Design review of a nanobody against a ModE family transcriptional regulator

The target is a ModE family transcriptional regulator from Sphingomonadaceae, and the sequence used here may be a single domain of it. The site is a surface of strands and neighbouring loops that mixes hydrophobic and charged side chains.

Target sequence: MSVATSGGAPRARLRTSARNQLYGMVTAIVHGPINAEVGLLVNDRIVIDALVTNTSVEALGLHPGGTAVALIKSSFITLLDDVPGLRLSARNLIGGTIVAIIEGPVESEVVVDIGEETELAAVVTTQSLKDMGLAIGRTTLAAFKASHVILATEA

Starting nanobody, 119 residues: EVQLVESGGGVVQPGGSLRLSCAASGFLLSIEYNYWYRQAAGIERELIASIDQGGDTDYVDSVKGRFTISRDNSENTMYLQMNSLRAEDTGLYYCATTLRERYQKIRVWGQGTLVTVSS

Folding the sequences together gives this model.
Amino acid sequence: MSVATSGGAPRARLRTSARNQLYGMVTAIVHGPINAEVGLLVNDRIVIDALVTNTSVEALGLHPGGTAVALIKSSFITLLDDVPGLRLSARNLIGGTIVAIIEGPVESEVVVDIGEETELAAVVTTQSLKDMGLAIGRTTLAAFKASHVILATEA
Amino acid sequence: EVQLVESGGGVVQPGGSLRLSCAASGFLLSIEYNYWYRQAAGIERELIASIDQGGDTDYVDSVKGRFTISRDNSENTMYLQMNSLRAEDTGLYYCATTLRERYQKIRVWGQGTLVTVSS
């Protein structure tokens, strides 16, 4: 990641065990009694939902127009086929095209291009990879729960 | 077809006022969050105002007290009233909304309308 530009400097990649690190702008915060749902515009098109405590919203200084980074472990992303009538409680369900597969003996990493130069990495069992026929060039849905999204801000 | 179309941009002197309009087609603004953004030369596009489904509004500090976002649900149009304009308000103004297309939440953008504040 490039680190030096004027006025609109690119954000440095955080050192974290989460494979997915997506910078974005907070667009909405909807408060419940304990938790808030935070909408994060990751690029000019994709909006990700995160469910965090109201205390975290305050502690991180989250507000509409502010910047945050979404951290998502690749093992928390489920890949599915797009079937008619699909209903999931996972709030984030994003379609994309498989652009890379790094196959191991037990688990495999699948990289999904979700558009706008944004990729998601998911780790699946290698048996699931084979059973589903996942392959480069195929489309898939990436699902993850809003509660599995960790939001961070830069101090 | 989902579309947002801005209008009302123009040239105005400092201290002047403009009213921008954003007409939506293909969906109802009233069931979504709606936004105004602006982009000055050399600066990333910034959120400046929002209005939620219930009509509650929010603003960034730099426009608070000078700009007002509103929505006319019967006309499916939202507005940005800009008063006490300053040179730093010059830029392209975009309306935007977030909607769910099938399973995915997406951002829909207008094409932008130019506001120039010059003495």

All structures and binding effects described here are computed, not measured. Numbering runs sequentially along each chain and follows no antibody scheme.

In the starting model, the binder's CDR3 lies along the target, with K105 and R107 making backbone hydrogen bonds to target V47 and R45. From CDR1, Y33 and Y35 rest on target A28 and T27, while framework Y37 meets target M25 and framework L47 meets target P64 and G65. Each variant is compared with the parent sequence, meaning the best design at that point.

Scoring I106E suggests poorer binding to the target. The CDR3 isoleucine lies against target R45, and with glutamate the binder has no reliable placement. An acid might be expected to suit a neighbouring arginine, so the contacts do not readily explain the loss.

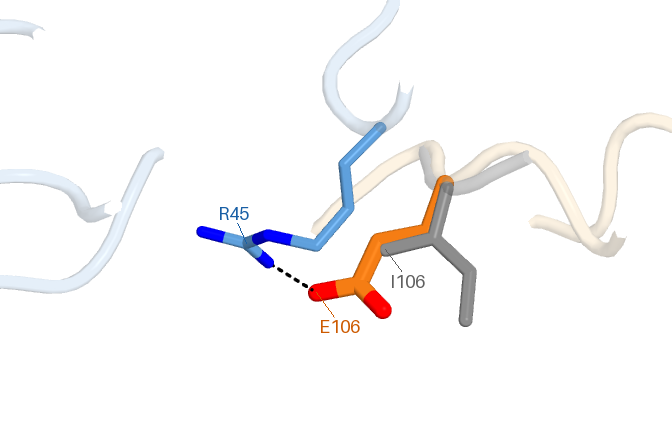
I106E beside target R45, with the old side chain in gray, the new one in orange and target residues in blue. Only one of the repeated predictions is pictured each time, with dashes for its possible hydrogen bonds; the text goes by what most predictions agree on, which may be fewer bonds.

The T98S form of the binder is predicted to grip the target less tightly. T98 in CDR3 touches target V47, whereas the serine variant cannot be placed with confidence. Serine lacks threonine's methyl group, which may matter for local packing or for the shape of the loop.

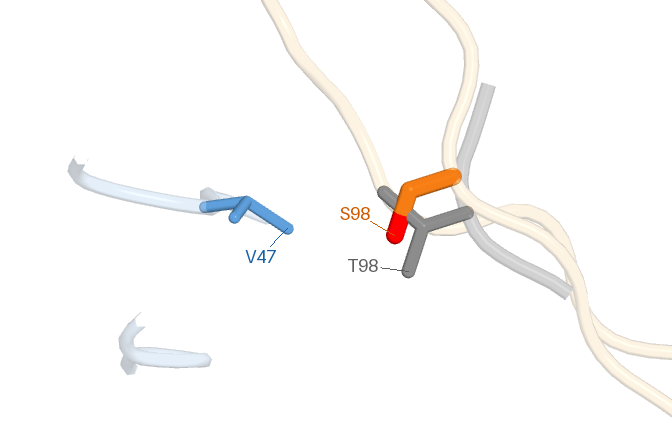
T98S with target V47.

Model output for Y33W points to improved binding. Tyrosine at this CDR1 position covers target A28, and tryptophan reaches target V30 as well, so the larger ring probably buries more of this hydrophobic strand surface. Elsewhere, binder W109 gains contact with target L41 and binder R107 loses contact with target D44. This variant becomes the parent sequence.

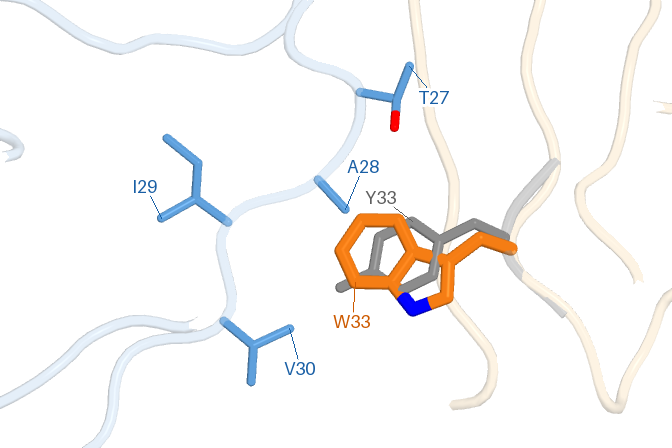
Y33W with target T27, A28, I29 and V30.

Scoring Y35E, R102L, Y103H and R107Y together suggests much poorer binding. In the parent, binder Y35 touches target T27, R102 forms a salt bridge with target D82, Y103 meets target D82, L93 and L141, and R107 lies on target L41 and R45. The variant yields no dependable complex, and the loss cannot be assigned to one swap.

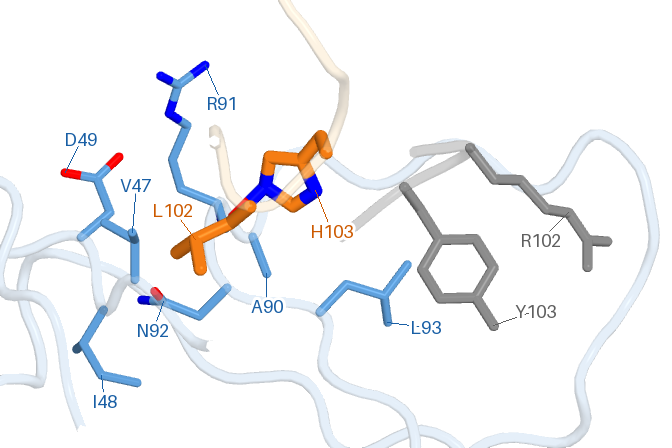
Y103H and R102L with target residues including V47, D49, R91 and L93.

The R102N form is expected to hold the target far less tightly. The CDR3 arginine pairs with D82 in a target loop, and with asparagine the model finds no convincing binding position. Asparagine is shorter and uncharged, so the likely cause is loss of that salt bridge.

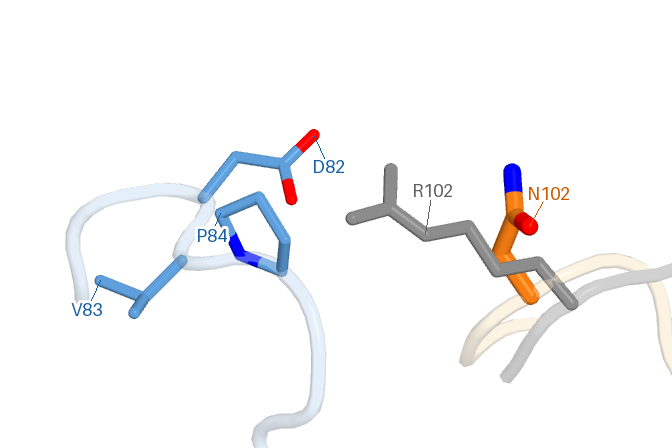
R102N with target D82, V83 and P84.

For R107E, the model predicts severely impaired binding. R107 in CDR3 rests against target L41 and R45 and bonds to the latter's backbone, while the variant has no trustworthy placement. Glutamate plausibly fits poorly beside a leucine and near the negative charge of target D44.

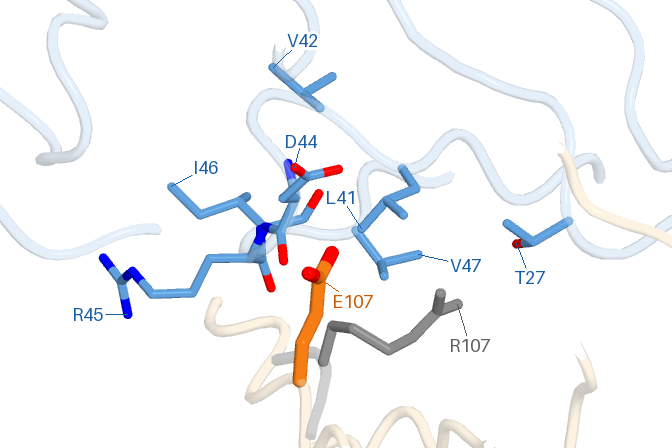
R107E, laid onto the parent's pose, with target residues including L41, D44 and R45.

Scoring I106D suggests much weaker binding. In this parent, binder I106 only grazes target R45, yet aspartate leaves the complex uncertain. So slight a contact does not explain the drop. Since both acids fare badly here, negative charge or a reduced preference for an extended backbone may unsettle this stretch of CDR3.

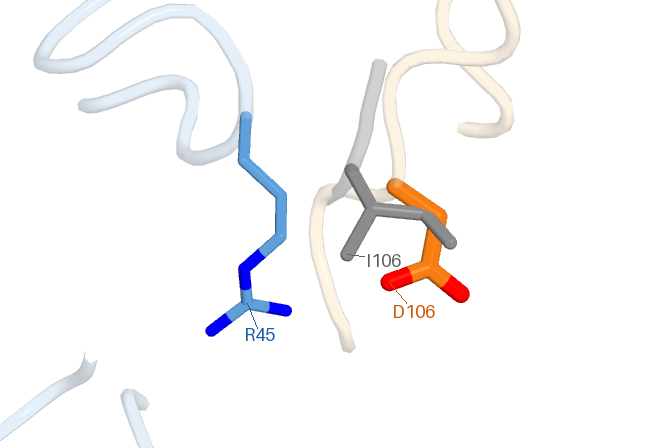
I106D, laid onto the parent's pose, with target R45.

The form carrying Y103R, Q104L, I106W and R107S is predicted to grip far less tightly. These CDR3 swaps replace the ring that sits on target L93 and L141, the glutamine on target I94, and the side chains near target R45 and L41. No reliable pose emerges, and their separate effects are unknown.

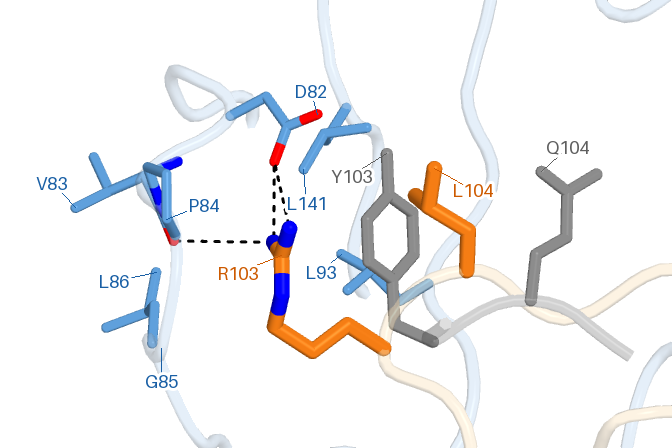
Y103R and Q104L with target residues including D82, L86, L93 and L141.

Model output for R107M indicates greatly improved binding. Methionine keeps the contact with target L41 and the backbone hydrogen bond to target R45, though it no longer packs against that arginine. A flexible, neutral side chain probably suits the leucine and avoids placing two positive charges together. Elsewhere, binder R100 gains a salt bridge to target D49 and a hydrogen bond to the backbone of target R91, binder I106 settles against target R45, and binder T98 leaves target V47. The parent sequence now carries Y33W and R107M.

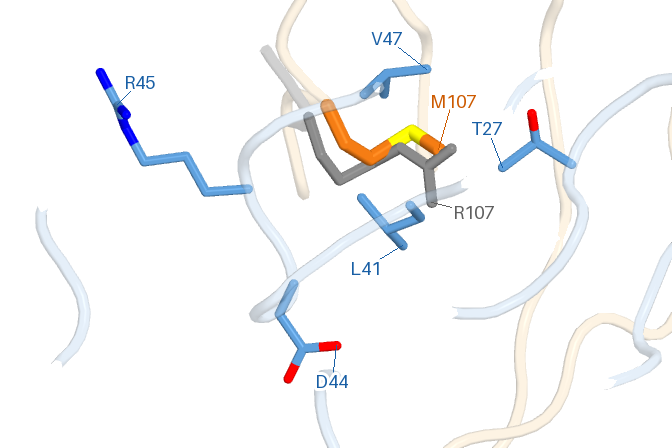
R107M with target T27, L41, D44, R45 and V47.

Scoring E32H, Q53P, L99M and I106V together suggests better binding. Binder positions 32 in CDR1, 53 in CDR2 and 99 in CDR3 make no lasting target contact before or after, and V106 lies on target R45 as isoleucine does. The contacts do not account for the gain, and no single swap can be credited. All four pass into the parent sequence.

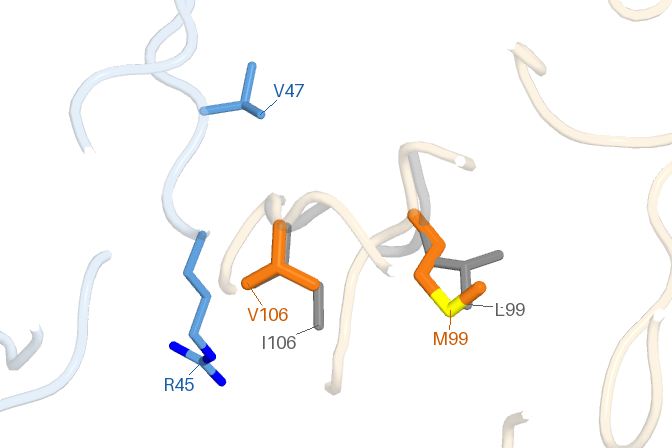
I106V and L99M with target R45 and V47.

The Y103G form is computed to grip about as tightly as the parent. The CDR3 tyrosine touches target D82, L86, L93 and L141, with hydrogen bonds to D82 and the backbone of target V83, whereas glycine only brushes target R91 and L93. Binder Y37 also loses target M25, and binder E44 loses its salt bridge to target R11. Why so much lost contact costs so little is unclear. The parent keeps tyrosine.

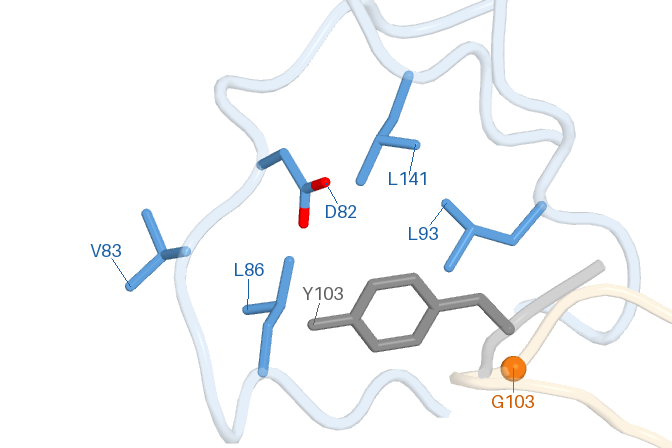
Y103G with target D82, V83, L86, L93 and L141.

For E101L, the model predicts essentially unaltered binding. E101 in CDR3 forms a salt bridge with target R45, and leucine makes no consistent contact. The bridge may add little overall, as is common when charges must give up water to pair. The swap is not retained.

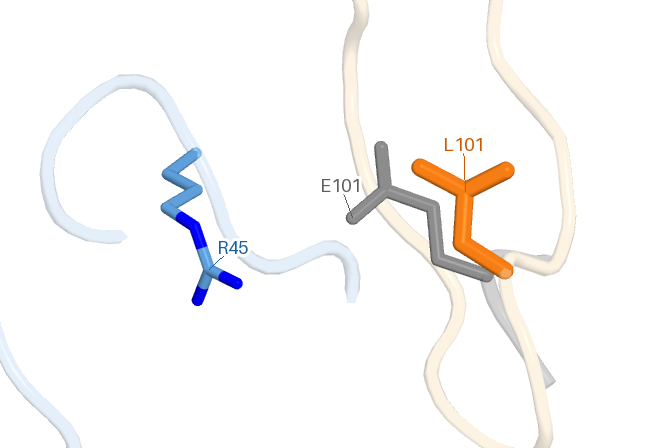
E101L with target R45.

Scoring Y35M, R100S, E101P and Y103K together suggests much poorer binding. Binder M35 hardly reaches target T27, S100 and P101 lose the salt bridges to target D49 and R45, and Q104 comes off target I94. Binder K103 now sits near target R87, and binder K105 near target R91. Repulsion between these positive charges may compound the lost contacts, though no swap is isolated.

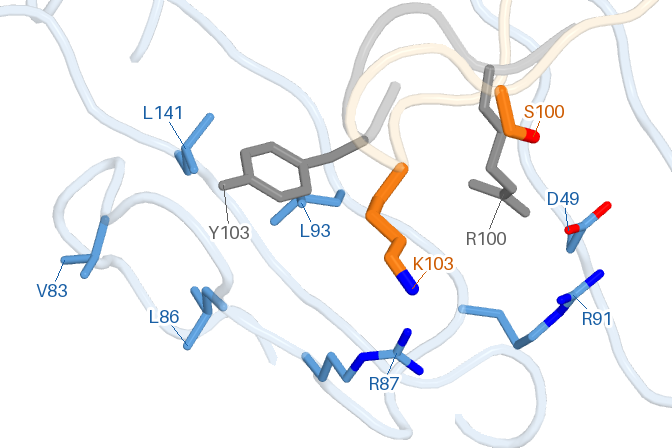
Y103K and R100S with target residues including D49, R87, R91 and L93.

The form with D58E, R102N, Y103G and M107K is predicted to hold the target far more weakly. Binder D58 in CDR2 only skims target P64, but the CDR3 swaps remove the partners of target D82 and return a positive charge to the position facing target L41. The complex cannot be modelled confidently. R102N alone is very damaging in an earlier parent and could suffice here, although M107K may contribute.

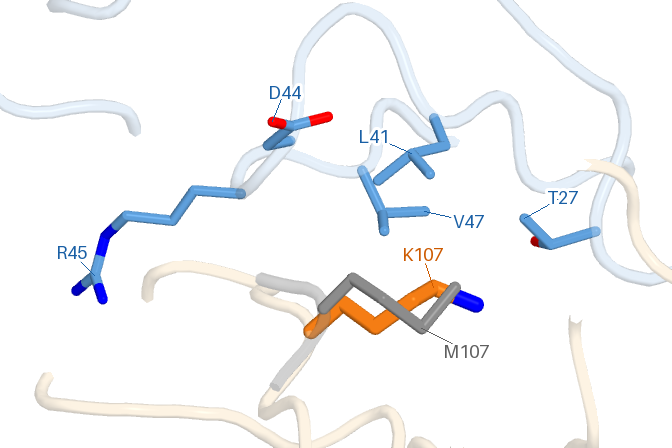
M107K with target T27, L41, D44, R45 and V47.

Model output for D58E alone shows binding about unaltered. Either acid makes only glancing contact with target P64, and the binder's framework contacts with target M25 and R11 drop away without evident cost. This swap is therefore unlikely to drive the preceding loss. The parent keeps aspartate.

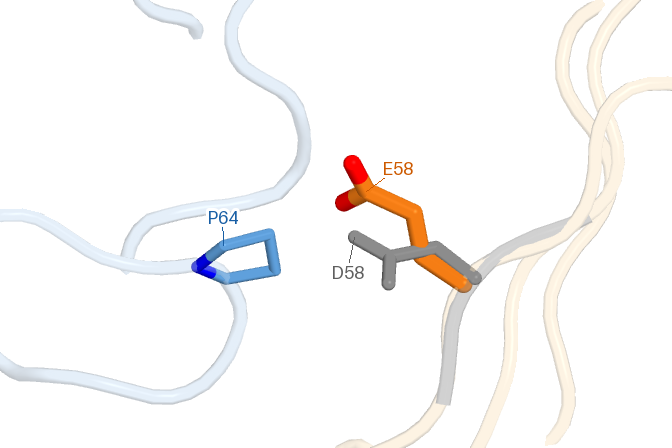
D58E with target P64.

Scoring Y103F suggests roughly unchanged binding. Phenylalanine stays on target L86 and L93 but gives up the contacts with target D82, V83 and L141. As with glycine, the result implies that the tyrosine's hydrogen bonds are dispensable. The parent sequence stands.

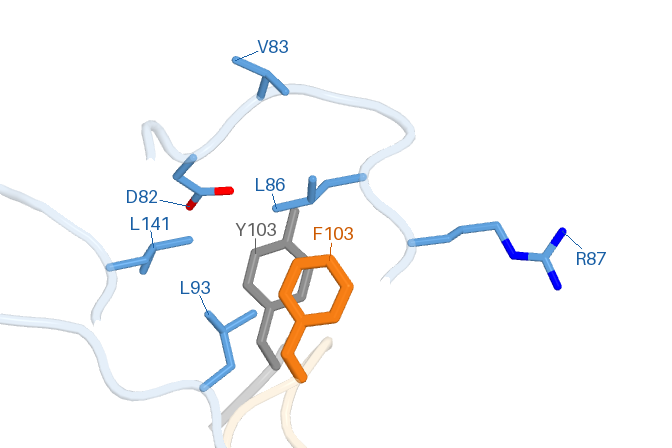
Y103F with target residues including D82, V83, L86, L93 and L141.

The form combining Y35N, D58Y, R100Q and V106A is expected to grip far less tightly. Binder N35 scarcely meets target T27, Q100 loses the bonds to target D49 and R91, and binder K105 comes close to the like charge of target R91. Binder A106 still touches target R45. New contacts appear, from binder Y58 to target H63 and P64, T98 to target V47, and Q104 to the backbone of target L93, but they evidently do not compensate. The responsible swap cannot be singled out.

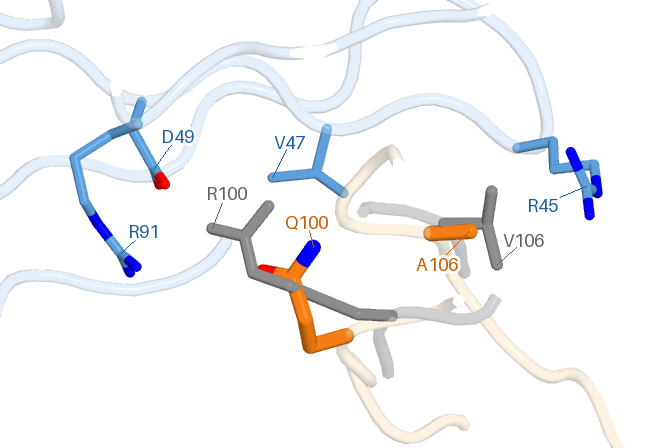
V106A and R100Q with target R45, V47, D49 and R91.

For R100Y, the model predicts binding much like the parent's. Tyrosine gives up the salt bridge to target D49 but hydrogen bonds to target R91 without bringing a like charge near it, and binder Y103 gains a bond to the backbone of target L86. These changes may roughly cancel, and the swap is not carried forward.

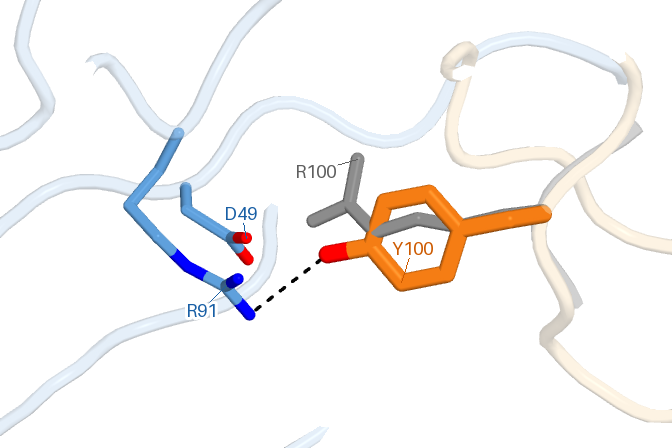
R100Y with target D49 and R91.

The best design carries E32H, Y33W, Q53P, L99M, I106V and R107M. It is predicted to bind far better than the starting nanobody, and its interface is modelled with confidence.

Final sequence: EVQLVESGGGVVQPGGSLRLSCAASGFLLSIHWNYWYRQAAGIERELIASIDPGGDTDYVDSVKGRFTISRDNSENTMYLQMNSLRAEDTGLYYCATTMRERYQKVMVWGQGTLVTVSS

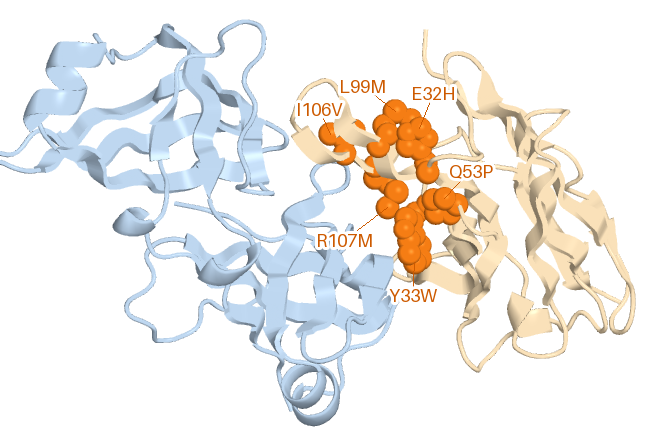
The whole final complex, with the target in pale blue, the binder in pale orange and side chains that differ from the start as orange spheres.

The predictions favor a binder whose CDR3 pairs its backbone with target V47 and R45 through positions 105 and 107, with K105 also reaching target D49. The clearest side-chain preferences are tryptophan at binder position 33 over target A28 and V30, neutral methionine at 107 against target L41, and arginine at 102 opposite target D82. They also favor threonine over serine at 98 and a branched hydrophobic residue, isoleucine or valine, at 106. Keeping binder Y35 is prudent because every variant that replaces it fares much worse, although it is never changed alone.

There is more predicted freedom at binder positions 58, 100, 101 and 103, where D58E, R100Y, E101L, Y103G and Y103F are each tolerated singly. The predictions argue against acids at 106 or 107 and against losing the arginine at 102. With less certainty, they also argue against a positive charge at 103, near target R87.